# Two helices on a thioredoxin-like surface

## The target and the site it offered

Our target was thioredoxin domain-containing protein 17 from Calyptratae, a group of flies. It belongs to the thioredoxin family, small proteins best known for redox chemistry, and the sequence used here may be one domain of the full protein.

Target sequence: MVRLEYTKGFDGFEKSISQLAQNNAKLFVYFTGEKDDKGVSWCPDCNVAGPKVEAAVKEFAGDDATFLTVDVGNRPFWKDMKNPFREDSRLKLMVIPTLIRWKTVIRLEGDQCEKPDLLEMFFNED

The binder was a minibinder of 63 residues, built mainly from two helices. This was the first parent sequence.

Starting binder sequence: NKSEREELKELLRYYMRIQRRLERALEAMRRNGASEKEEKRYRRKLRLVEEIIEEIREELRRQ

Computed backbone of the complex, before any changes:
Amino acid sequence: MVRLEYTKGFDGFEKSISQLAQNNAKLFVYFTGEKDDKGVSWCPDCNVAGPKVEAAVKEFAGDDATFLTVDVGNRPFWKDMKNPFREDSRLKLMVIPTLIRWKTVIRLEGDQCEKPDLLEMFFNED
Amino acid sequence: NKSEREELKELLRYYMRIQRRLERALEAMRRNGASEKEEKRYRRKLRLVEEIIEEIREELRRQ
């Protein structure tokens, strides 16, 4: 079973990444928008992608991999074009949801994150 | 820091590797007999990968 990790905010992301990247295991990072009390994100695309990403992680991500969910925060924070997720040179996030295979160029952005065949390839290297 | 163009080329190579694997798998399936369902699944994946490759090539032409 893949190791599932969660963090919120940019400071949480930095702490999590520094800890999780040390062991050279595969690290997948999923950026998504904050959810309300009912589990609904202000990000409509994140609501569509979330269940599909979760299913693909459980089915295709290997036992040696870690899947880190990063909650980027609320809508006003994300829409600020100067927020650290958008400015970070490793991330330069333009859209959420976004999946990144950490330390590679491989990522899925926006509606790509809801396509089961792309998710299978993303987690399974095929 | 890699340029955006260089990153796109690396991403293109990644998807082309997947494309070649899918093509070889489909060739083997046709030669050795595989279920219609499994062959259809691989063809669907191949179409999707081909679309992504073309999108990347178009972006490279714009750069």

One thing to keep in mind throughout: the structures and the binding results described here all came out of computer models, and none was measured at the bench.

The site on the target mixed three kinds of chemistry. V105, I106, L108, L118 and M121 were nonpolar. E109, D117, E120, E125 and D126 carried negative charge, while K92, R101, R107 and K115 carried positive charge. Q112 was polar and uncharged.

In the starting model, helix 1 of the binder laid E7, E10 and L11 against the target's V105, with L11 and Y14 reaching I106. Helix 2 supplied the positive charges. Its R41 and K45 formed salt bridges with the target's E120, and R44 formed one with D117. K45 also lay against D117 and M121, V49 met M121, and L48 and I52 covered L118.

Each design below was compared with the parent sequence of its moment, and a replacement was carried forward only when the text says so.

## Helix 2 over D117, L118 and M121

The first design combined two replacements, Y to R at position 15 and K to V at position 45. It was a far poorer predicted binder, and the parent sequence stayed as it was. In the parent, the binder's Y15 made only slight contact with the target's L108, while K45 lay against D117 and M121 and bridged to E120. The model could not place the new design with confidence, so its contacts can't be read. Valine has no charge to offer E120, which may be part of the reason, but the two replacements were never separated.

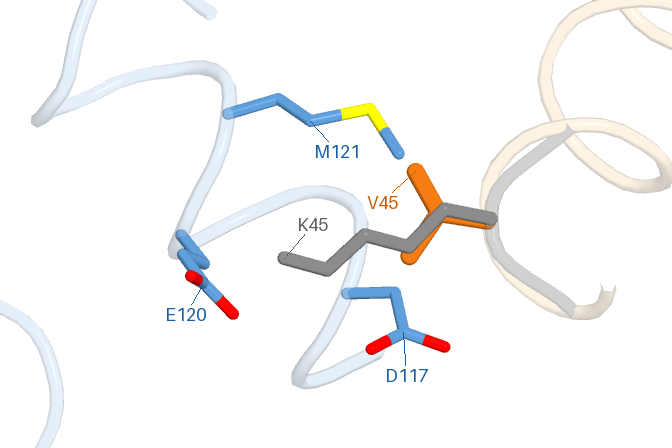
Close-up of K to V at position 45 of the binder, laid onto the earlier design's pose, with the old side chain in gray, the new one in orange, and the target's D117, E120 and M121 in blue. Throughout, dashed lines are the polar contacts of just the one model drawn; some don't hold up in repeat predictions, and the text doesn't count them.

Next came K to M at position 2 together with I to V at position 52. Computed binding went up, and both replacements were carried into a new parent sequence. Position 2, in the loop before helix 1, had no steady contact with the target before or after. At position 52, on helix 2, valine covered the target's L118 just as isoleucine had. The model even lost the salt bridge between the binder's R41 and the target's E120. The listed contacts therefore don't explain the gain, and it belongs to the pair.

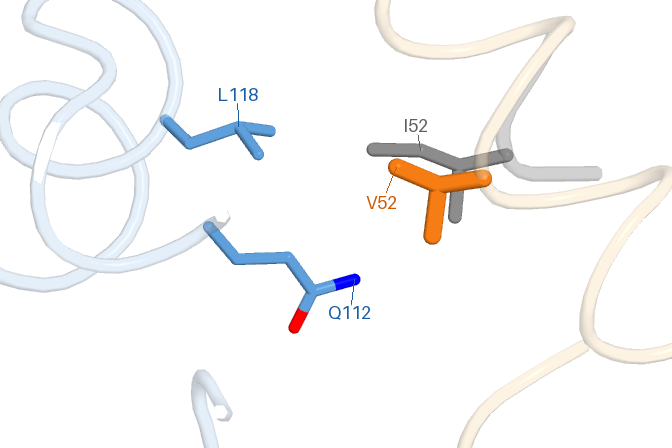
Close-up of I to V at position 52 of the binder, with the target's Q112 and L118.

A single replacement followed on helix 2, L to M at position 48. Predicted affinity was about level with the parent sequence, so leucine stayed. L48 had been resting against the target's L118. Methionine kept that contact and added one with K115, yet the extra contact brought no clear benefit. Both side chains are nonpolar and of similar size, which probably explains why L118 accepted either.

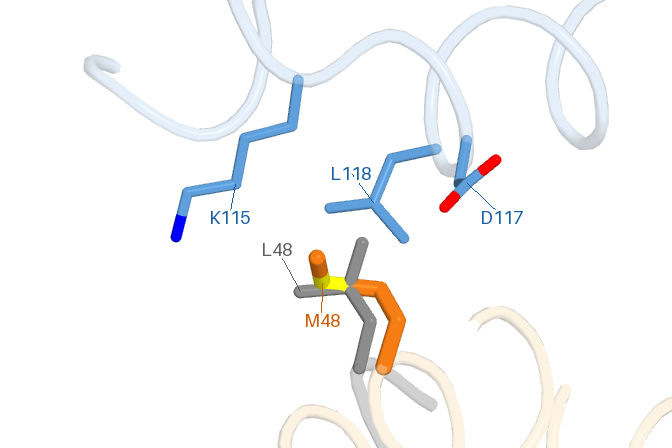
Close-up of L to M at position 48 of the binder, with the target's K115, D117 and L118.

## The start of helix 1, and K45 again

The next design carried E to I at position 4, near the start of helix 1, and E to I at position 55, on helix 2. It was much less likely to bind, by the model, and neither replacement was kept. In the parent, E4 only grazed the target's K92, whereas I4 settled firmly against it. Position 55 had a slight contact with Q112 both before and after. On contacts alone, this design should not have suffered, so the cause remains open, as does the share of each replacement.

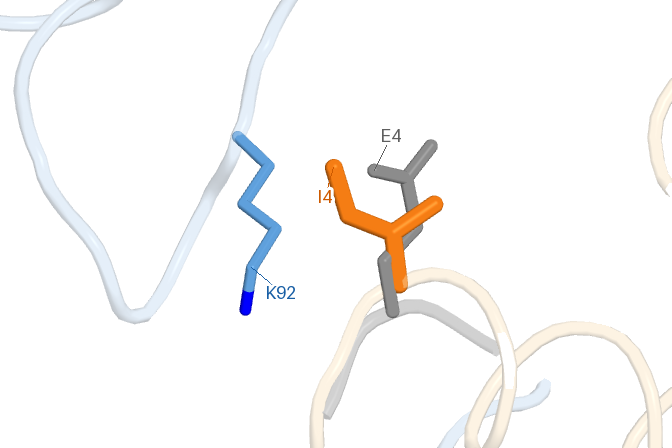
Close-up of E to I at position 4 of the binder, with the target's K92.

Then E to Y at position 10 was paired with K to H at position 45. Predicted affinity fell a long way, and the parent sequence held. E10, on helix 1, had been lying against the target's V105, and K45 still had its contacts with D117 and M121 and its bridge to E120. Again the model gave no trustworthy placement for the new side chains. Histidine is mostly uncharged at neutral pH, so it would be a weaker partner for E120 than lysine. That is a plausible contributor, though the tyrosine at position 10 could have mattered too.

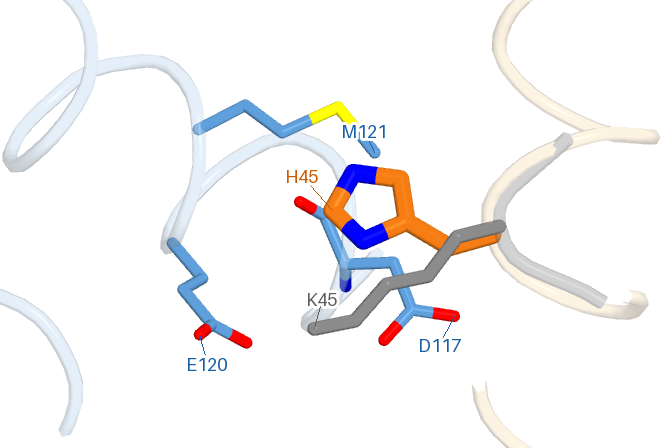
Close-up of K to H at position 45 of the binder, laid onto the earlier design's pose, with the target's D117, E120 and M121.

## Charged neighbors E125 and E109, and the nonpolar V105 and I106

Here the replacements were R to K at position 21, toward the far end of helix 1, and E to K at position 59, near the end of helix 2. The result was a better predicted binder, and both changes entered the parent sequence. K21 kept the salt bridge that R21 had made with the target's E125. E59 had no steady contact, while K59 came into light contact with E109. Trading a negative charge for a positive one beside a glutamate is a reasonable source of the gain, but the pair was tested only together.

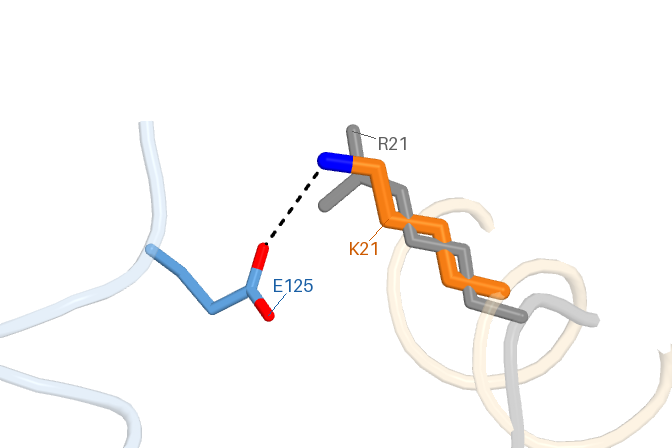
Close-up of R to K at position 21 of the binder, with the target's E125.

E to Q at position 4 and L to S at position 11 came next, both on helix 1. By the model this design was less likely to bind, and it was set aside. Position 4 had no steady contact in either form. L11 had covered the target's V105 and I106, but S11 kept only V105. Elsewhere, the binder's Y14 lost its contact with E125. Two hydrogen bonds appeared, one from the side chain of Y15 to the backbone of R107 and one from E55 to Q112, and they did not make up the difference. Serine is small and polar, so poorer cover of a nonpolar patch is the likeliest reason, with the caveat that E4Q was present as well.

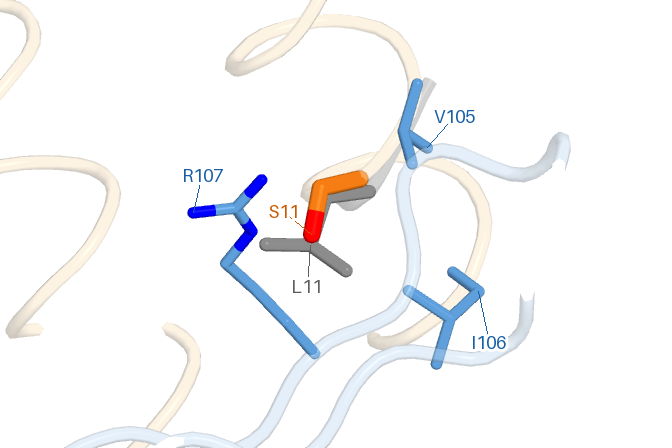
Close-up of L to S at position 11 of the binder, with the target's V105, I106 and R107.

## K92 at one end, D117 and E120 at the other

Position 4 then returned on its own, as E to L. Computed binding went up, and since nothing else had changed, the gain belonged to this replacement. It became part of the parent sequence. E4 had made no steady contact, but L4 lay against the target's K92. Around it, the backbone of M2 formed a hydrogen bond to K92, E7 moved against K92 as well, and E55 formed a hydrogen bond to Q112. Leucine can rest on the long carbon chain of a lysine, which may be what drew this corner together. Isoleucine had also touched K92, in the much poorer design that carried E55I, so contact with K92 was no guarantee by itself.

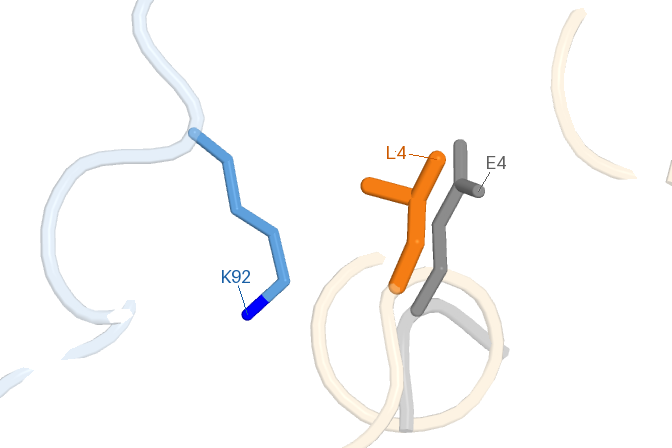
Close-up of E to L at position 4 of the binder, with the target's K92.

At position 45 the next replacement was K to R, alone. Predicted affinity hardly moved, and lysine stayed. R45 gave up the contact with the target's M121 but bridged to both D117 and E120, where K45 had bridged only to E120. The positive charge was preserved, and that is probably why the exchange was tolerated.

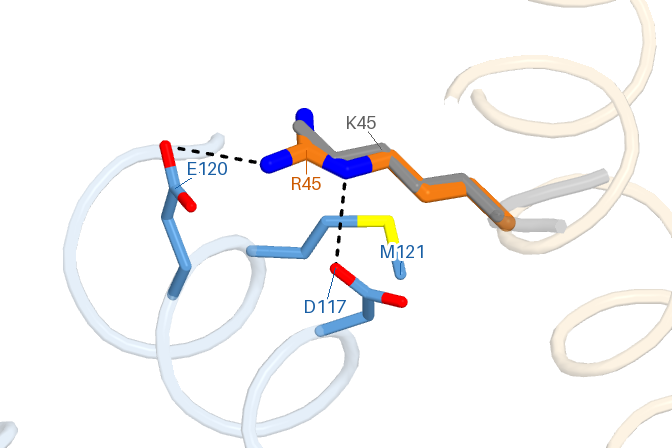
Close-up of K to R at position 45 of the binder, with the target's D117, E120 and M121.

The same K to R at position 45 was then joined by E to V at position 39, on helix 2. This design, too, came out about equal to the parent sequence in the model, and nothing was carried forward. Position 39 had no steady contact with the target as glutamate or as valine, which fits its small effect. R45 behaved as before, with bridges to D117 and E120.

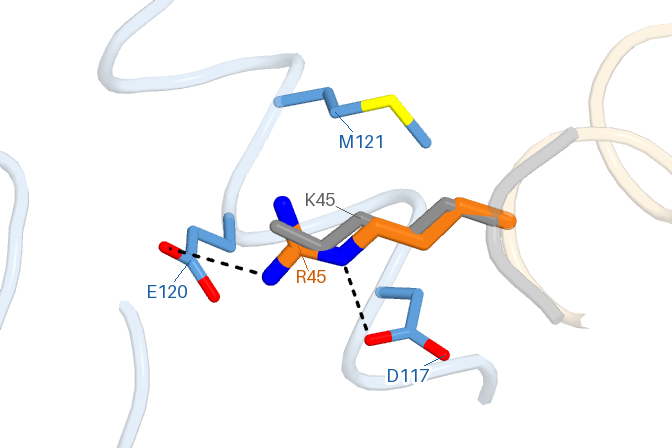
Close-up of K to R at position 45 of the binder, from the design that also carried E to V at position 39, with the target's D117, E120 and M121.

A third design with K to R at position 45 added Y to M at position 15. It was neither clearly better nor clearly worse as a predicted binder, and the parent sequence was kept. Y15 had only brushed the target's R107 and L108, while M15 found M121. The binder's I18 also reached M121, and V52 reached Q112. Nonpolar contact was gained around M121 just as R45 let go of it, so the two changes may have roughly offset each other.

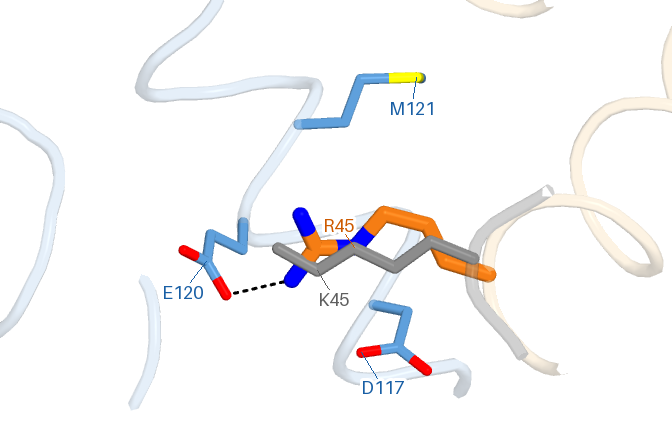
Close-up of K to R at position 45 of the binder, from the design that also carried Y to M at position 15, with the target's D117, E120 and M121.

## The middle of helix 1, against I106 and E125

I to L at position 18 was tested alone. The model saw no real difference in binding, and isoleucine remained. I18 had rested against the target's E125. L18 did the same and also touched M121, and the salt bridge between the binder's R41 and E120 reappeared. The two side chains are close in size and equally nonpolar, so a near tie is unsurprising.

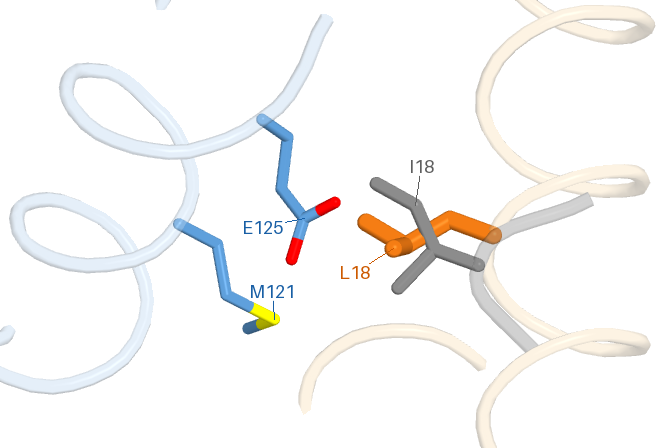
Close-up of I to L at position 18 of the binder, with the target's M121 and E125.

Two replacements on helix 1 followed, L to D at position 4 and Y to N at position 14. Predicted affinity was far lower, and both were dropped. D4 formed a salt bridge with the target's K92, but the backbone hydrogen bond from M2 and the contact from E7 disappeared from that same lysine. Y14 had touched I106 and E125, and N14 kept only I106. Asparagine has no aromatic ring and covers less surface, a likely handicap here, though the loss can't be divided between the two positions.

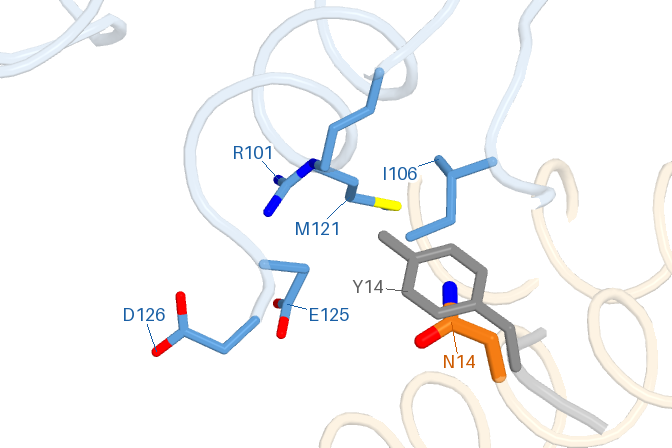
Close-up of Y to N at position 14 of the binder, with the target's R101, I106, M121, E125 and D126.

Position 14 was then changed by itself, Y to K. This design was a far poorer predicted binder, and this time a single replacement was responsible. The parent sequence kept its tyrosine. The model had no reliable placement for K14, so its contacts are unknown. A positive charge near the target's E125 might have looked attractive, but it evidently did not replace what the aromatic ring had provided in the model.

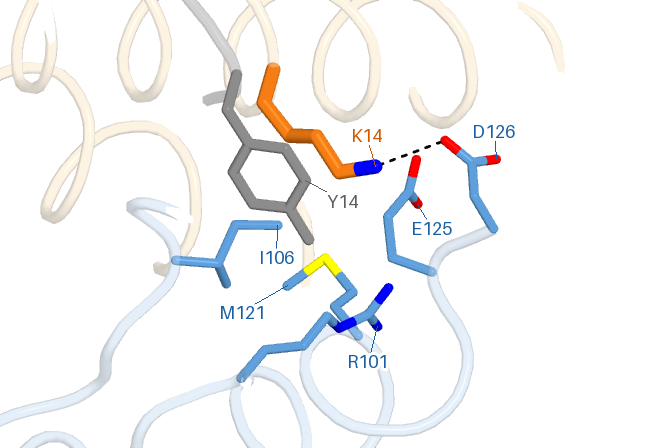
Close-up of Y to K at position 14 of the binder, with the target's R101, I106, M121, E125 and D126.

## Both helices together

The next design replaced E with Q at position 10, on helix 1, and E with Q at position 51, on helix 2. Computed binding was essentially unchanged, so both glutamates stayed. Q10 lay against the target's V105 as E10 had. E51 had only a slight contact with K115, and Q51 had none that lasted. V105 is nonpolar, so a charge at position 10 probably had little to act on.

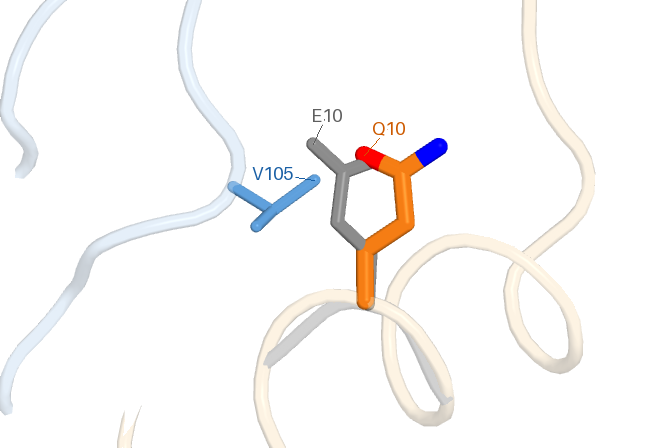
Close-up of E to Q at position 10 of the binder, with the target's V105.

On helix 2, K to I at position 45 came with V to Q at position 49. The outcome was a large drop in predicted affinity, and the parent sequence was retained. K45 had lain against the target's D117 and M121 and bridged to E120, and V49 had covered M121. The new side chains had no dependable placement. Isoleucine removes a positive charge facing acidic residues, and glutamine puts a polar group where a nonpolar one met methionine. Either could have hurt, and the design doesn't say which did.

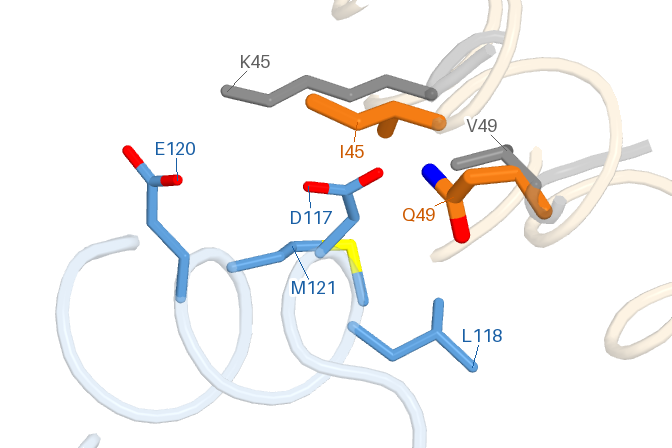
Close-up of K to I at position 45 and V to Q at position 49 of the binder, with the target's D117, L118, E120 and M121.

Finally, Y to H at position 14 was combined with I to L at position 18. By the model, this design was about as likely to bind as the parent sequence, and neither replacement was adopted. H14 still rested on the target's I106 and formed a hydrogen bond to E125. L18 touched M121 but no longer E125. The R41 bridge to E120 came back, while L4 lost K92 and K21 lost its bridge to E125. Histidine is aromatic, like tyrosine, which may be why it was tolerated where lysine was not.

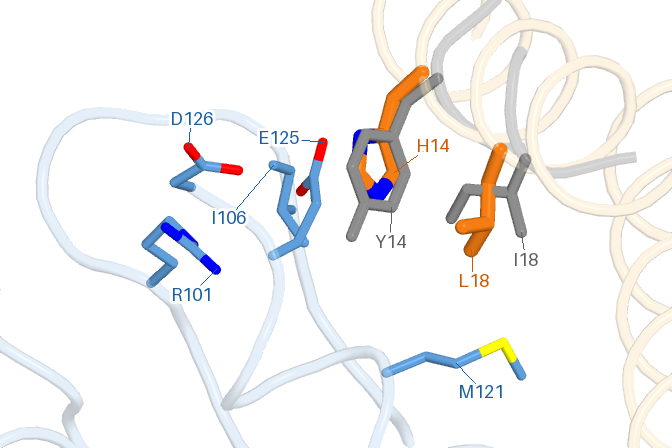
Close-up of Y to H at position 14 and I to L at position 18 of the binder, with the target's R101, I106, M121, E125 and D126.

## The best design as a whole

The best design overall was the one completed by E to L at position 4. It differed from the start by K2M, E4L, R21K, I52V and E59K, and it was a far better predicted binder than the starting sequence.

Best binder sequence: NMSLREELKELLRYYMRIQRKLERALEAMRRNGASEKEEKRYRRKLRLVEEVIEEIREKLRRQ

Its interface was modelled with confidence. M2, L4 and E7 gathered around the target's K92, with E7 also forming a salt bridge to it. E7, E10 and L11 covered V105, and Y14 met I106 and E125. The side chain of R17 formed a hydrogen bond to the backbone of D126. I18 and K21 both engaged E125, K21 through a salt bridge. On helix 2, R44 bridged to D117, K45 bridged to E120, L48 and V52 covered L118, and V49 met M121. E55 formed a hydrogen bond to Q112, and K59 bridged to E109.

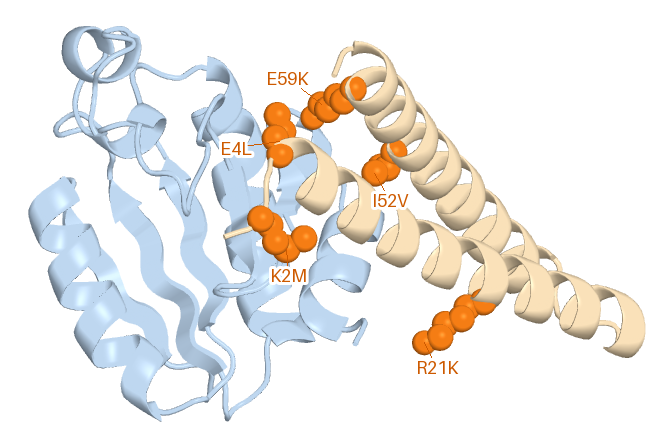
The whole final complex, with the target in pale blue, the binder in pale orange, and the side chains that differ from the start as orange spheres.

## What this target wants from a binder

The predictions favored a positive charge at position 45, facing the target's D117 and E120. Lysine and arginine did about equally well, while valine, histidine and isoleucine each appeared in much poorer designs, always beside a second replacement. They also favored an aromatic side chain at position 14, against I106 and E125. Lysine there was clearly harmful in the model, asparagine was suspect, and histidine was tolerated alongside I18L.

At position 4, leucine beside K92 was the one gain traced to a single replacement. Isoleucine, glutamine and aspartate there all sat in poorer designs, each with a partner that may share the blame. Nonpolar side chains suited position 48, where leucine and methionine tied, and position 18, where isoleucine and leucine did. Position 11 probably wants one too, since serine came with a loss. Valine at position 52 and lysines at positions 21 and 59 arrived in improved pairs, so they are sensible choices whose separate value is unproven.

For a new binder, then, the predictions favor nonpolar cover over V105, I106, L118 and M121, and positive charge toward E109, D117, E120 and E125. They advise against giving up the charge at position 45 or the aromatic ring at position 14. They also warn that an added contact is not always an added benefit.